Nanobody design against a YdhG-like protein

The target was a YdhG-like domain-containing protein from Caulobacter segnis.

Target sequence: MVQSKATSVDDFMLEVSAERRPALDRLRALCLRTFGAEHELMAFGMPAYGPPKLPWIAFNSQKQHISLYAGQSALEAHADRLAGVDHGKGCVRWRRPEAMDFDLIAEMLEHVQARVRGA

Starting nanobody, numbered sequentially along the chain: QVQLQESGGGLVQAGGSLRLSCAASGRTSSINGMGWFRQAPGKEREFVAAINWDLGLANYADSVKGRFTISRDNAKNTVYLQMNSLKPEDTAVYYCAAILLSRSPTYEYYWGQGTQVTVSS

A model of the two together, with the target as the first chain:
Amino acid sequence: MVQSKATSVDDFMLEVSAERRPALDRLRALCLRTFGAEHELMAFGMPAYGPPKLPWIAFNSQKQHISLYAGQSALEAHADRLAGVDHGKGCVRWRRPEAMDFDLIAEMLEHVQARVRGA
Amino acid sequence: QVQLQESGGGLVQAGGSLRLSCAASGRTSSINGMGWFRQAPGKEREFVAAINWDLGLANYADSVKGRFTISRDNAKNTVYLQMNSLKPEDTAVYYCAAILLSRSPTYEYYWGQGTQVTVSS
Repeated sequence: MVQSKATSVDDFMLEVSAERRPALDRLRALCLRTFGAEHELMAFGMPAYGPPKLPWIAFNSQKQHISLYAGQSALEAHADRLAGVDHGKGCVRWRRPEAMDFDLIAEMLEHVQARVRGA
Repeated sequence: QVQLQESGGGLVQAGGSLRLSCAASGRTSSINGMGWFRQAPGKEREFVAAINWDLGLANYADSVKGRFTISRDNAKNTVYLQMNSLKPEDTAVYYCAAILLSRSPTYEYYWGQGTQVTVSS
């Protein structure tokens, strides 16, 4: 996986294709609303939220798809909603930005937020 | 509170391999992730590798990428660092580190006591 060399999420967003930019802007806005700007950073070559080496979530725009790394707990909690969606244990993938279900994404981010707050 | 216990350090010839282990005990249900730092004499402590518990992502320092692999045993709250193709430059005390889930922007690390790795030429 080719990692971005951007040192800020603002700079990362300049690398996103025009086709994907509106969806990634929306995803970023949702992450900022959920976690707060004080937790935003670049990690693993991608936008992330949480501790610098061990963020709670991350997202990326890759050659073939958009990825959200929301983690195993969030994906397991929403397994019924992920039927038919390309996903791994902790990552959801979309080939097209119009396929992104932002209601589901918001619920997964709130799941992660609740785990962080409950700690 | 989390307590960390490292093991597996030792003396090895250049080109050899070692496997470090770090077991976490105490309040382990809140662990966000674990990893390894190292410190050579007269140098600052530097990041080596970390693995995120929930995301399944591993992060590596450029100097060890391709030679070291971090992995996790979920059942034992233990992380491993497989160190291959060791070089004299890898000689250091290796410290296990853990970070708990927290909203604090300063993120507090918990540290092990360290285990010595010595790579002879």

No binding was measured; every structure and outcome here came from computational prediction.

1. The first mutant carried I51P in CDR2, where the isoleucine only grazed target L54. Introducing it was predicted to lower binding sharply, and the starting design remained the incumbent. No reliable pose emerged. Proline lacks a backbone NH and restricts the chain, so it may have distorted the base of CDR2.

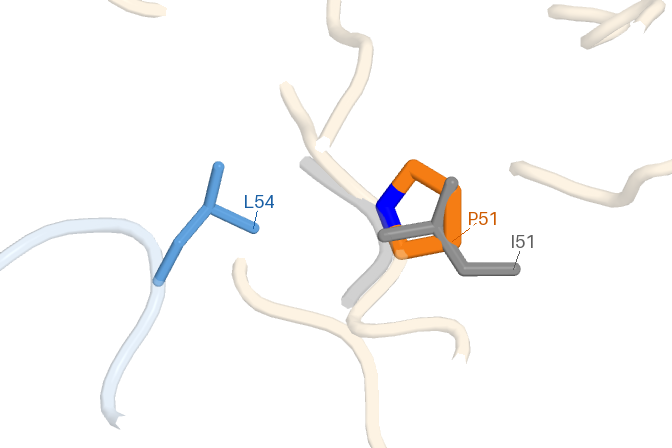
I51P beside target L54, with the old side chain in gray, the new one in orange and the target in blue. These views use one predicted model apiece and draw its polar contacts as dashes; only those that persist from model to model count as bonds in the text.

2. L57E in CDR2 came with S104T in CDR3. L57 had rested on target F44 and Y69, while S104 had no stable contact. The model suggested affinity far lower than before, and both swaps were dropped. The binder could not be placed reliably. A charge against the aromatic patch was the likelier cause, though neither swap was tested alone.

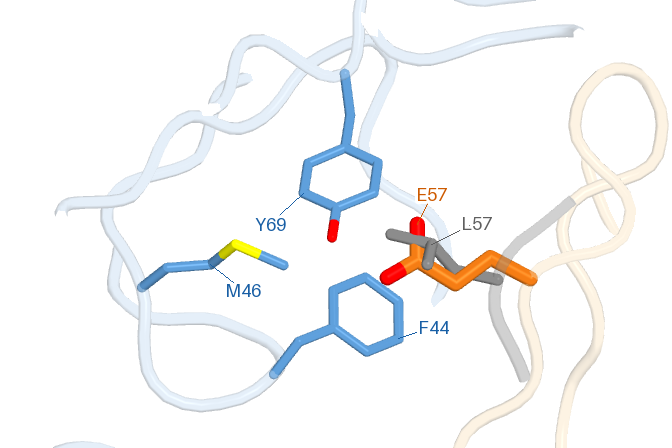
L57E laid onto the earlier pose, with target F44, M46 and Y69.

3. This CDR2 mutant combined W53H, D54N and L57D. W53 had no regular partner, and L57 lay on target F44 and Y69. D54 packed against target G71 and Q72, hydrogen-bonded to Q72 and S73, and formed a salt bridge with R115. For this variant, predicted affinity declined, and the incumbent stayed. The binder adopted a different pose, with H53 and N54 out of steady contact and D57 paired with target K53. That new salt bridge apparently could not replace the old anchors.

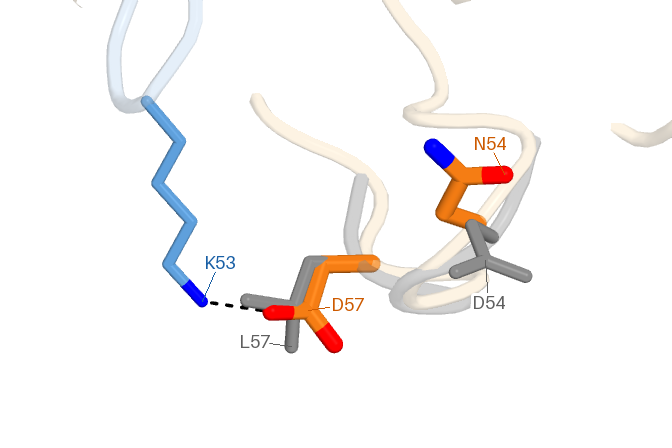
D54N and L57D with target K53, the old binder laid onto the new pose.

4. A50W in CDR2 was joined by I99L and P105N in CDR3. A50 and I99 both packed against target L54, I99 also reached P51, and P105 had no lasting contact. Introducing the three was predicted to weaken binding greatly, so none was kept. The model found no dependable pose. Tryptophan may have overfilled the space beside target L54, although the other swaps could have contributed.

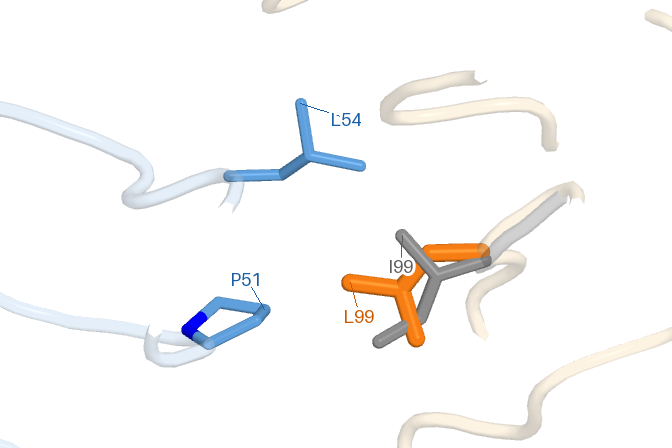
I99L laid onto the earlier pose, with target P51 and L54.

5. S102P replaced a CDR3 serine that brushed target W56 and V116. The model put affinity lower than before, and the serine was retained. P102 still brushed V116. Binder N52 gained packing on target L54, but A50 lost it, and D54 lost its hydrogen bond to target S73. A stiffer CDR3 may have shifted how CDR2 sat.

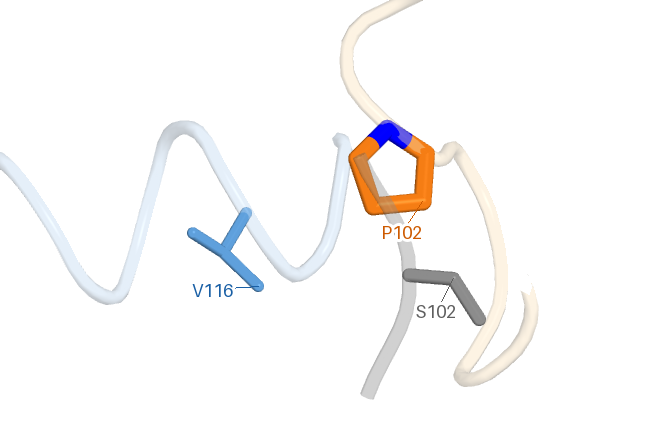
S102P beside target V116.

6. A50V enlarged the CDR2 side chain lying against target L54. For this variant, predicted affinity improved, and it became the incumbent. V50 kept that contact, and binder N52 joined it. Binder Y107 gained a hydrogen bond to the backbone of target K53 while leaving P52. A modest increase in hydrophobic bulk plausibly seated the target loop better in this background.

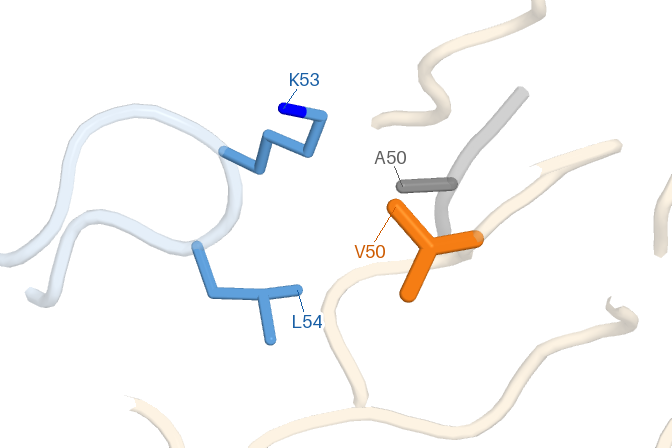
A50V with target K53 and L54.

7. G56L in CDR2 was paired with R103M in CDR3. G56 had no steady contact, whereas R103 hydrogen-bonded to target Q113 and packed against V116. Introducing the pair was predicted to raise binding, and both were carried forward. L56 reached target Q72 and K89, and M103 lay against W56 and V116. The added nonpolar contact probably helped, but the gain could not be assigned to either swap.

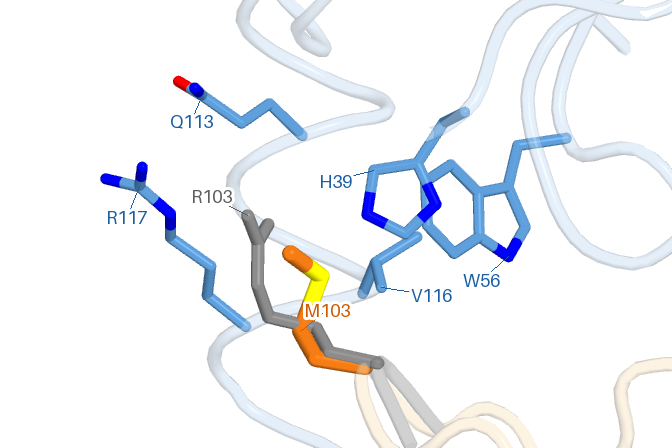
R103M with target H39, W56, Q113, V116 and R117.

8. V50A returned alanine to the position where valine touched target L54. The model left affinity about where it was, and the incumbent kept V50. A50 still met L54. Among other shifts, binder Y107 exchanged its hydrogen bond to the backbone of target K53 for one to H39, and binder I99 regained target P51. Valine's earlier advantage thus seemed to depend on the surrounding sequence.

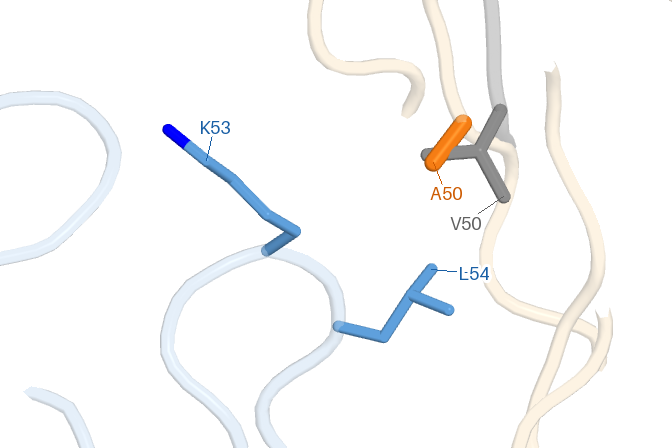
V50A with target K53 and L54.

9. I31M in CDR1 accompanied I99V and L101T in CDR3. I31 skimmed target R115, I99 packed against L54, and L101 against R115 and A119. For this variant, computed affinity declined, and the swaps were discarded. M31 and V99 kept the same partners, T101 traded R115 for V116, and binder D54 stopped packing against target Q72. The smaller CDR3 side chains may have covered the target less well.

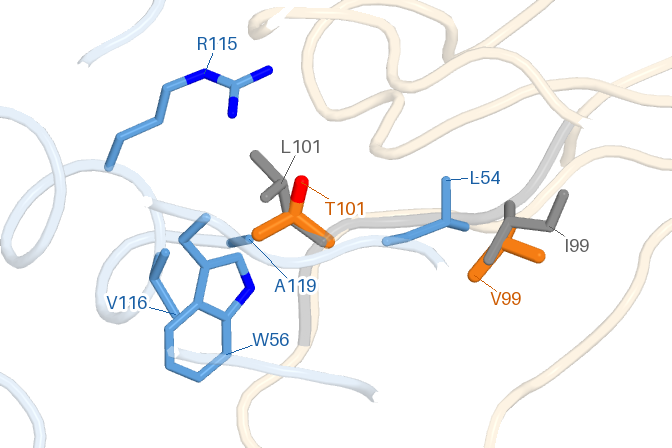
L101T and I99V with target L54, W56, R115, V116 and A119.

10. N32Y replaced a CDR1 asparagine that hydrogen-bonded to the backbone of target L54. Introducing it was predicted to lower binding, and the incumbent stood. Y32 packed against target L54, P55 and W56 and bonded to the P55 backbone. However, binder D54 lost its packing on target Q72 and its bond to S73, and binder L57 left target M46. With these neighbors, the ring may have gained its contacts at the expense of CDR2.

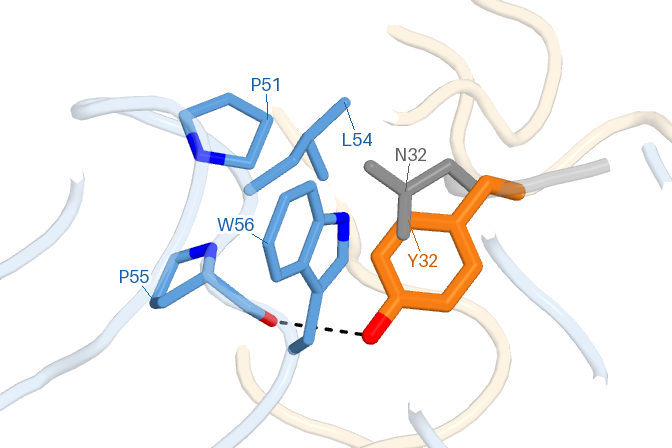
N32Y with target P51, L54, P55 and W56.

11. Y107F removed the hydroxyl from a CDR3 tyrosine that lay on target P51 and hydrogen-bonded to the K53 backbone. The model suggested essentially unchanged affinity, and the tyrosine stayed. F107 kept the P51 contact without the hydrogen bond, and binder L57 lost target M46. The hydroxyl therefore appeared to contribute little here.

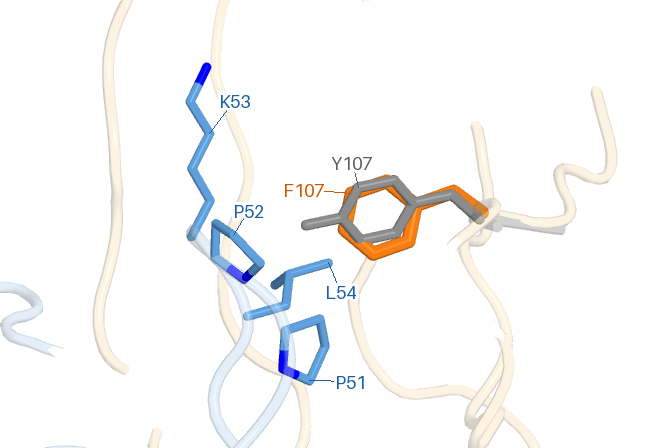
Y107F with target P51, P52, K53 and L54.

12. N52L, W53T and A58L all fell in CDR2. N52 packed against target L54 and bonded to the P55 backbone, W53 lightly touched Q72 and R115, and A58 grazed F44. For this variant, predicted affinity declined, so it was set aside. L52 met target F44, L54 and P55 but made no hydrogen bond, while T53 and L58 stayed peripheral. Binder V50 lost target L54, perhaps because the leucine at 52 crowded it out.

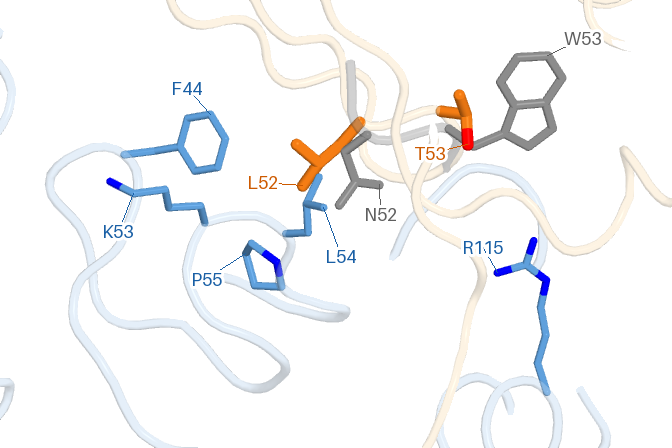
N52L and W53T with target F44, K53, L54, P55 and R115.

13. D54T in CDR2 was combined with I99T in CDR3. D54 held target G71, Q72, S73 and R115, and I99 packed against target L54. Introducing both was predicted to cut binding severely, and neither was kept. T54 only packed against target W56, and T99 scarcely reached L54. Binder L57 also lost target M46 and Y69, and L101 lost A119. Losing the aspartate's charge and hydrogen bonds was a likely cause, though the polar residue at 99 may have added to it.

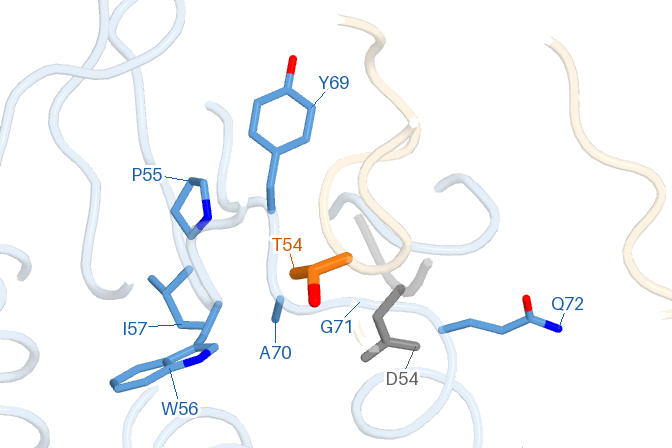
D54T with target P55, W56, I57, Y69, A70, G71 and Q72.

14. W53H, L55Y and A58V were made together in CDR2. L55 nestled among target P55, W56, I57, Y69 and A70, whereas W53 only brushed Q72 and R115, and A58 brushed F44. The model put affinity far lower than before, and the incumbent remained. Y55 left the hydrophobic cluster, touching target G71 and bonding to the P55 backbone. H53 had no steady partner, and V58 remained marginal. Tyrosine probably did not fit the hollow that leucine had filled.

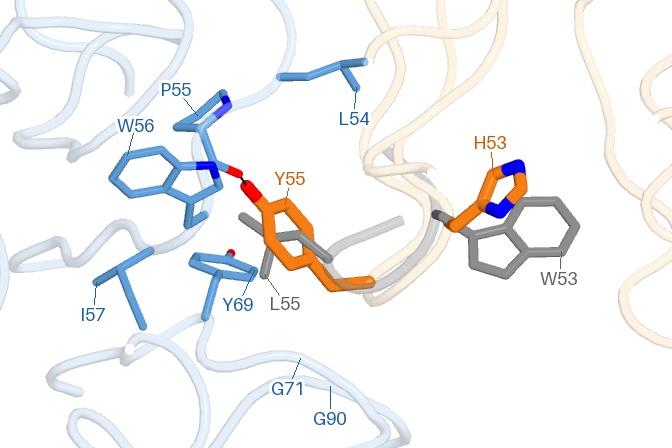
L55Y and W53H with target L54, P55, W56, I57, Y69, G71 and G90.

15. V50F, N52Q and D54H enlarged three CDR2 residues. V50 and N52 lay against target L54, N52 bonded to the P55 backbone, and D54 engaged G71, Q72, S73 and R115. For this variant, predicted affinity declined steeply, and it was dropped. No trustworthy pose was obtained. Crowding around target L54 and removal of the negative charge were both plausible causes.

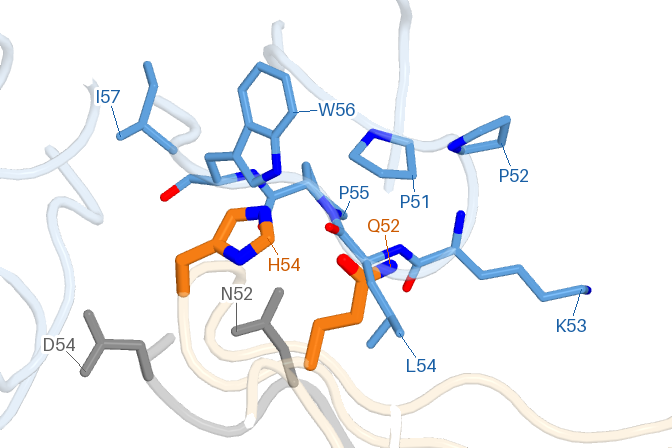
D54H and N52Q laid onto the earlier pose, with the target stretch from P51 to I57.

16. N32L and G33L in CDR1 came with M103Y in CDR3. N32 bonded to the backbone of target L54, G33 just touched that residue, and M103 packed against W56 and V116. Introducing these swaps was predicted to reduce binding greatly, so the incumbent was unchanged. Both leucines packed against target L54, and Y103 spread over H39, W56, V116 and R117. Binder V50 and N52 lost target L54, suggesting that the new bulk in CDR1 had displaced it from CDR2.

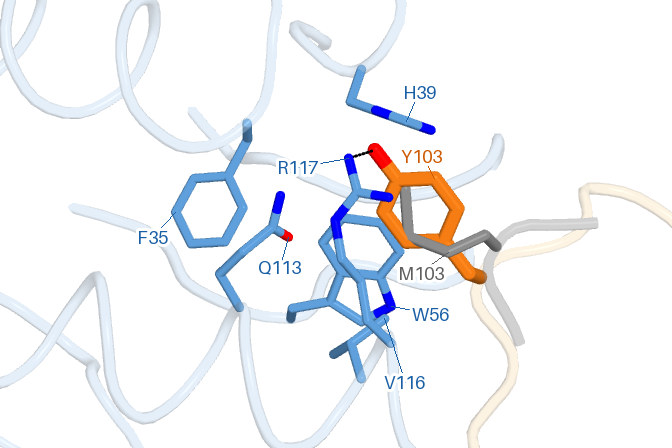
M103Y with target F35, H39, W56, Q113, V116 and R117.

17. G33F in CDR1 was paired with N59A in CDR2. G33 had minimal contact with target L54, and N59 rested on F44. The model suggested much lower affinity than before, and both swaps were discarded. A59 made no steady contact. F33 packed against target L54, but binder N32, V50 and N52 all lost their hold on it. As with G33L, a large side chain seemed to occupy space the target needed, although neither swap at 33 was isolated.

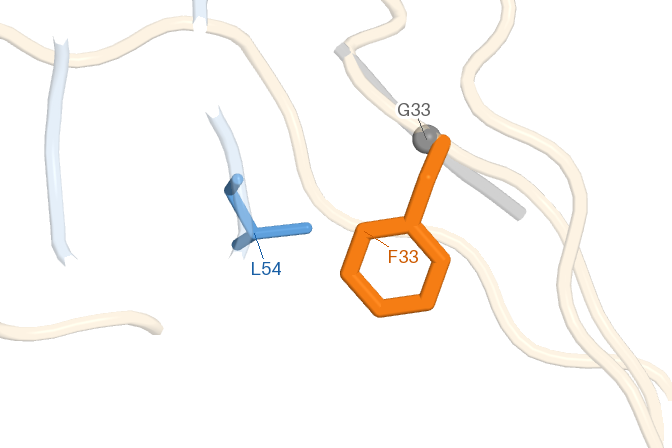
G33F beside target L54.

18. S29P changed a CDR1 serine that faintly touched target R115. For this variant, predicted affinity held roughly steady, and the incumbent was retained. P29 had no consistent contact. The position was probably too peripheral for the swap to matter.

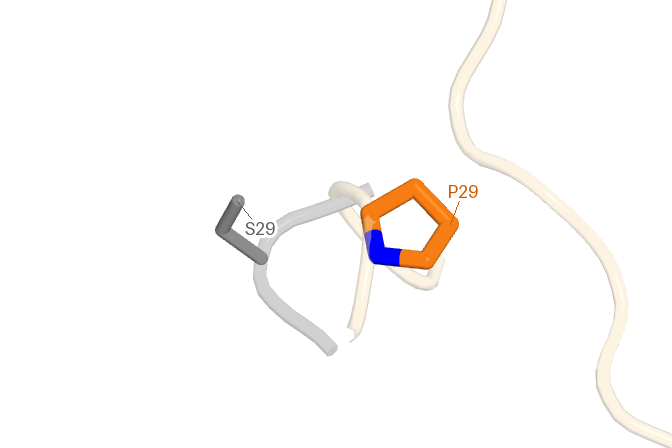
S29P, with the old binder laid onto the new pose and no target residue near enough to draw.

19. N32Y, N52S and M103R spanned all three CDRs. N32 bonded to the backbone of target L54, N52 packed against L54 and bonded to the P55 backbone, and M103 lay on W56 and V116. Introducing the three was predicted to raise binding, and this mutant became the incumbent. Y32 packed against target L54, W56 and R115, while S52 only grazed L54 and R103 only grazed A119. Binder W53 gained a backbone hydrogen bond to target Q72, L55 reached F44, and Y107 bonded to the L54 backbone. Binder D54 again lost its Q72 packing and one bond to S73. Since N32Y alone had fared worse, its companions evidently mattered. The smaller serine may have made room for the ring, but M103R could also have contributed.

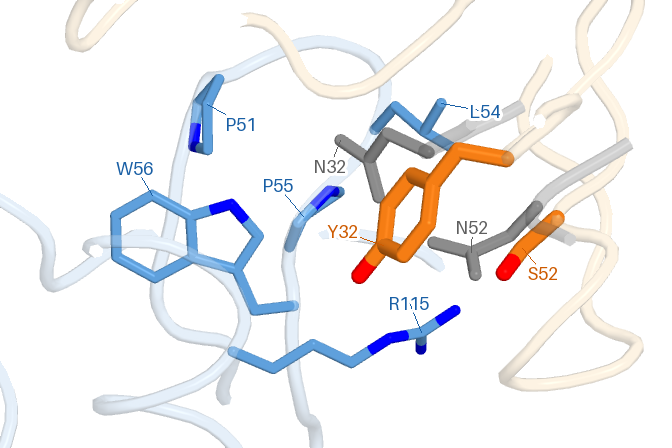
N32Y and N52S with target P51, L54, P55, W56 and R115.

The mutant from trial 19 was the best overall, with a confidently modelled interface and predicted binding far above that of the start. It carried N32Y, A50V, N52S and G56L, with position 103 back to arginine.

Final sequence: QVQLQESGGGLVQAGGSLRLSCAASGRTSSIYGMGWFRQAPGKEREFVAVISWDLLLANYADSVKGRFTISRDNAKNTVYLQMNSLKPEDTAVYYCAAILLSRSPTYEYYWGQGTQVTVSS

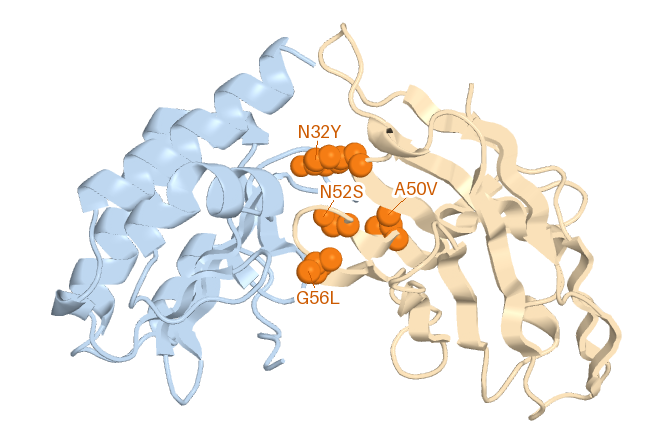
The final complex, with the target in pale blue, the binder in pale orange and the side chains that differ from the start as orange spheres.

The predictions favored a binder anchored by CDR2. Aspartate at 54 hydrogen-bonded to the backbone of the target helix at Q72 and S73 and paired with R115. Leucines at 55 and 57 covered the hydrophobic patch formed by target F44, W56, I57 and Y69, and leucine at 56 extended the contact to Q72 and K89. Every mutant that replaced D54, L55 or L57 fared worse, although each carried other swaps too.

Around target L54, the predictions favored a close fit with room left for that side chain: valine or alanine at binder position 50, glycine at 33, isoleucine at 99 and an aromatic ring at 107, which also covered target P51. Tyrosine at 32 was favored only in the company of S52 and R103. At the edges, binder F47 lay on target K53, N59 on F44 and L101 on A119.

The predictions argued against proline at binder positions 51 and 102 and, less directly, against acidic residues at 57, bulky ones at 33, 50 or 55, and loss of the charge at 54. New contacts were generally a poor bargain when they pushed CDR2 away from target L54 or the aromatic patch.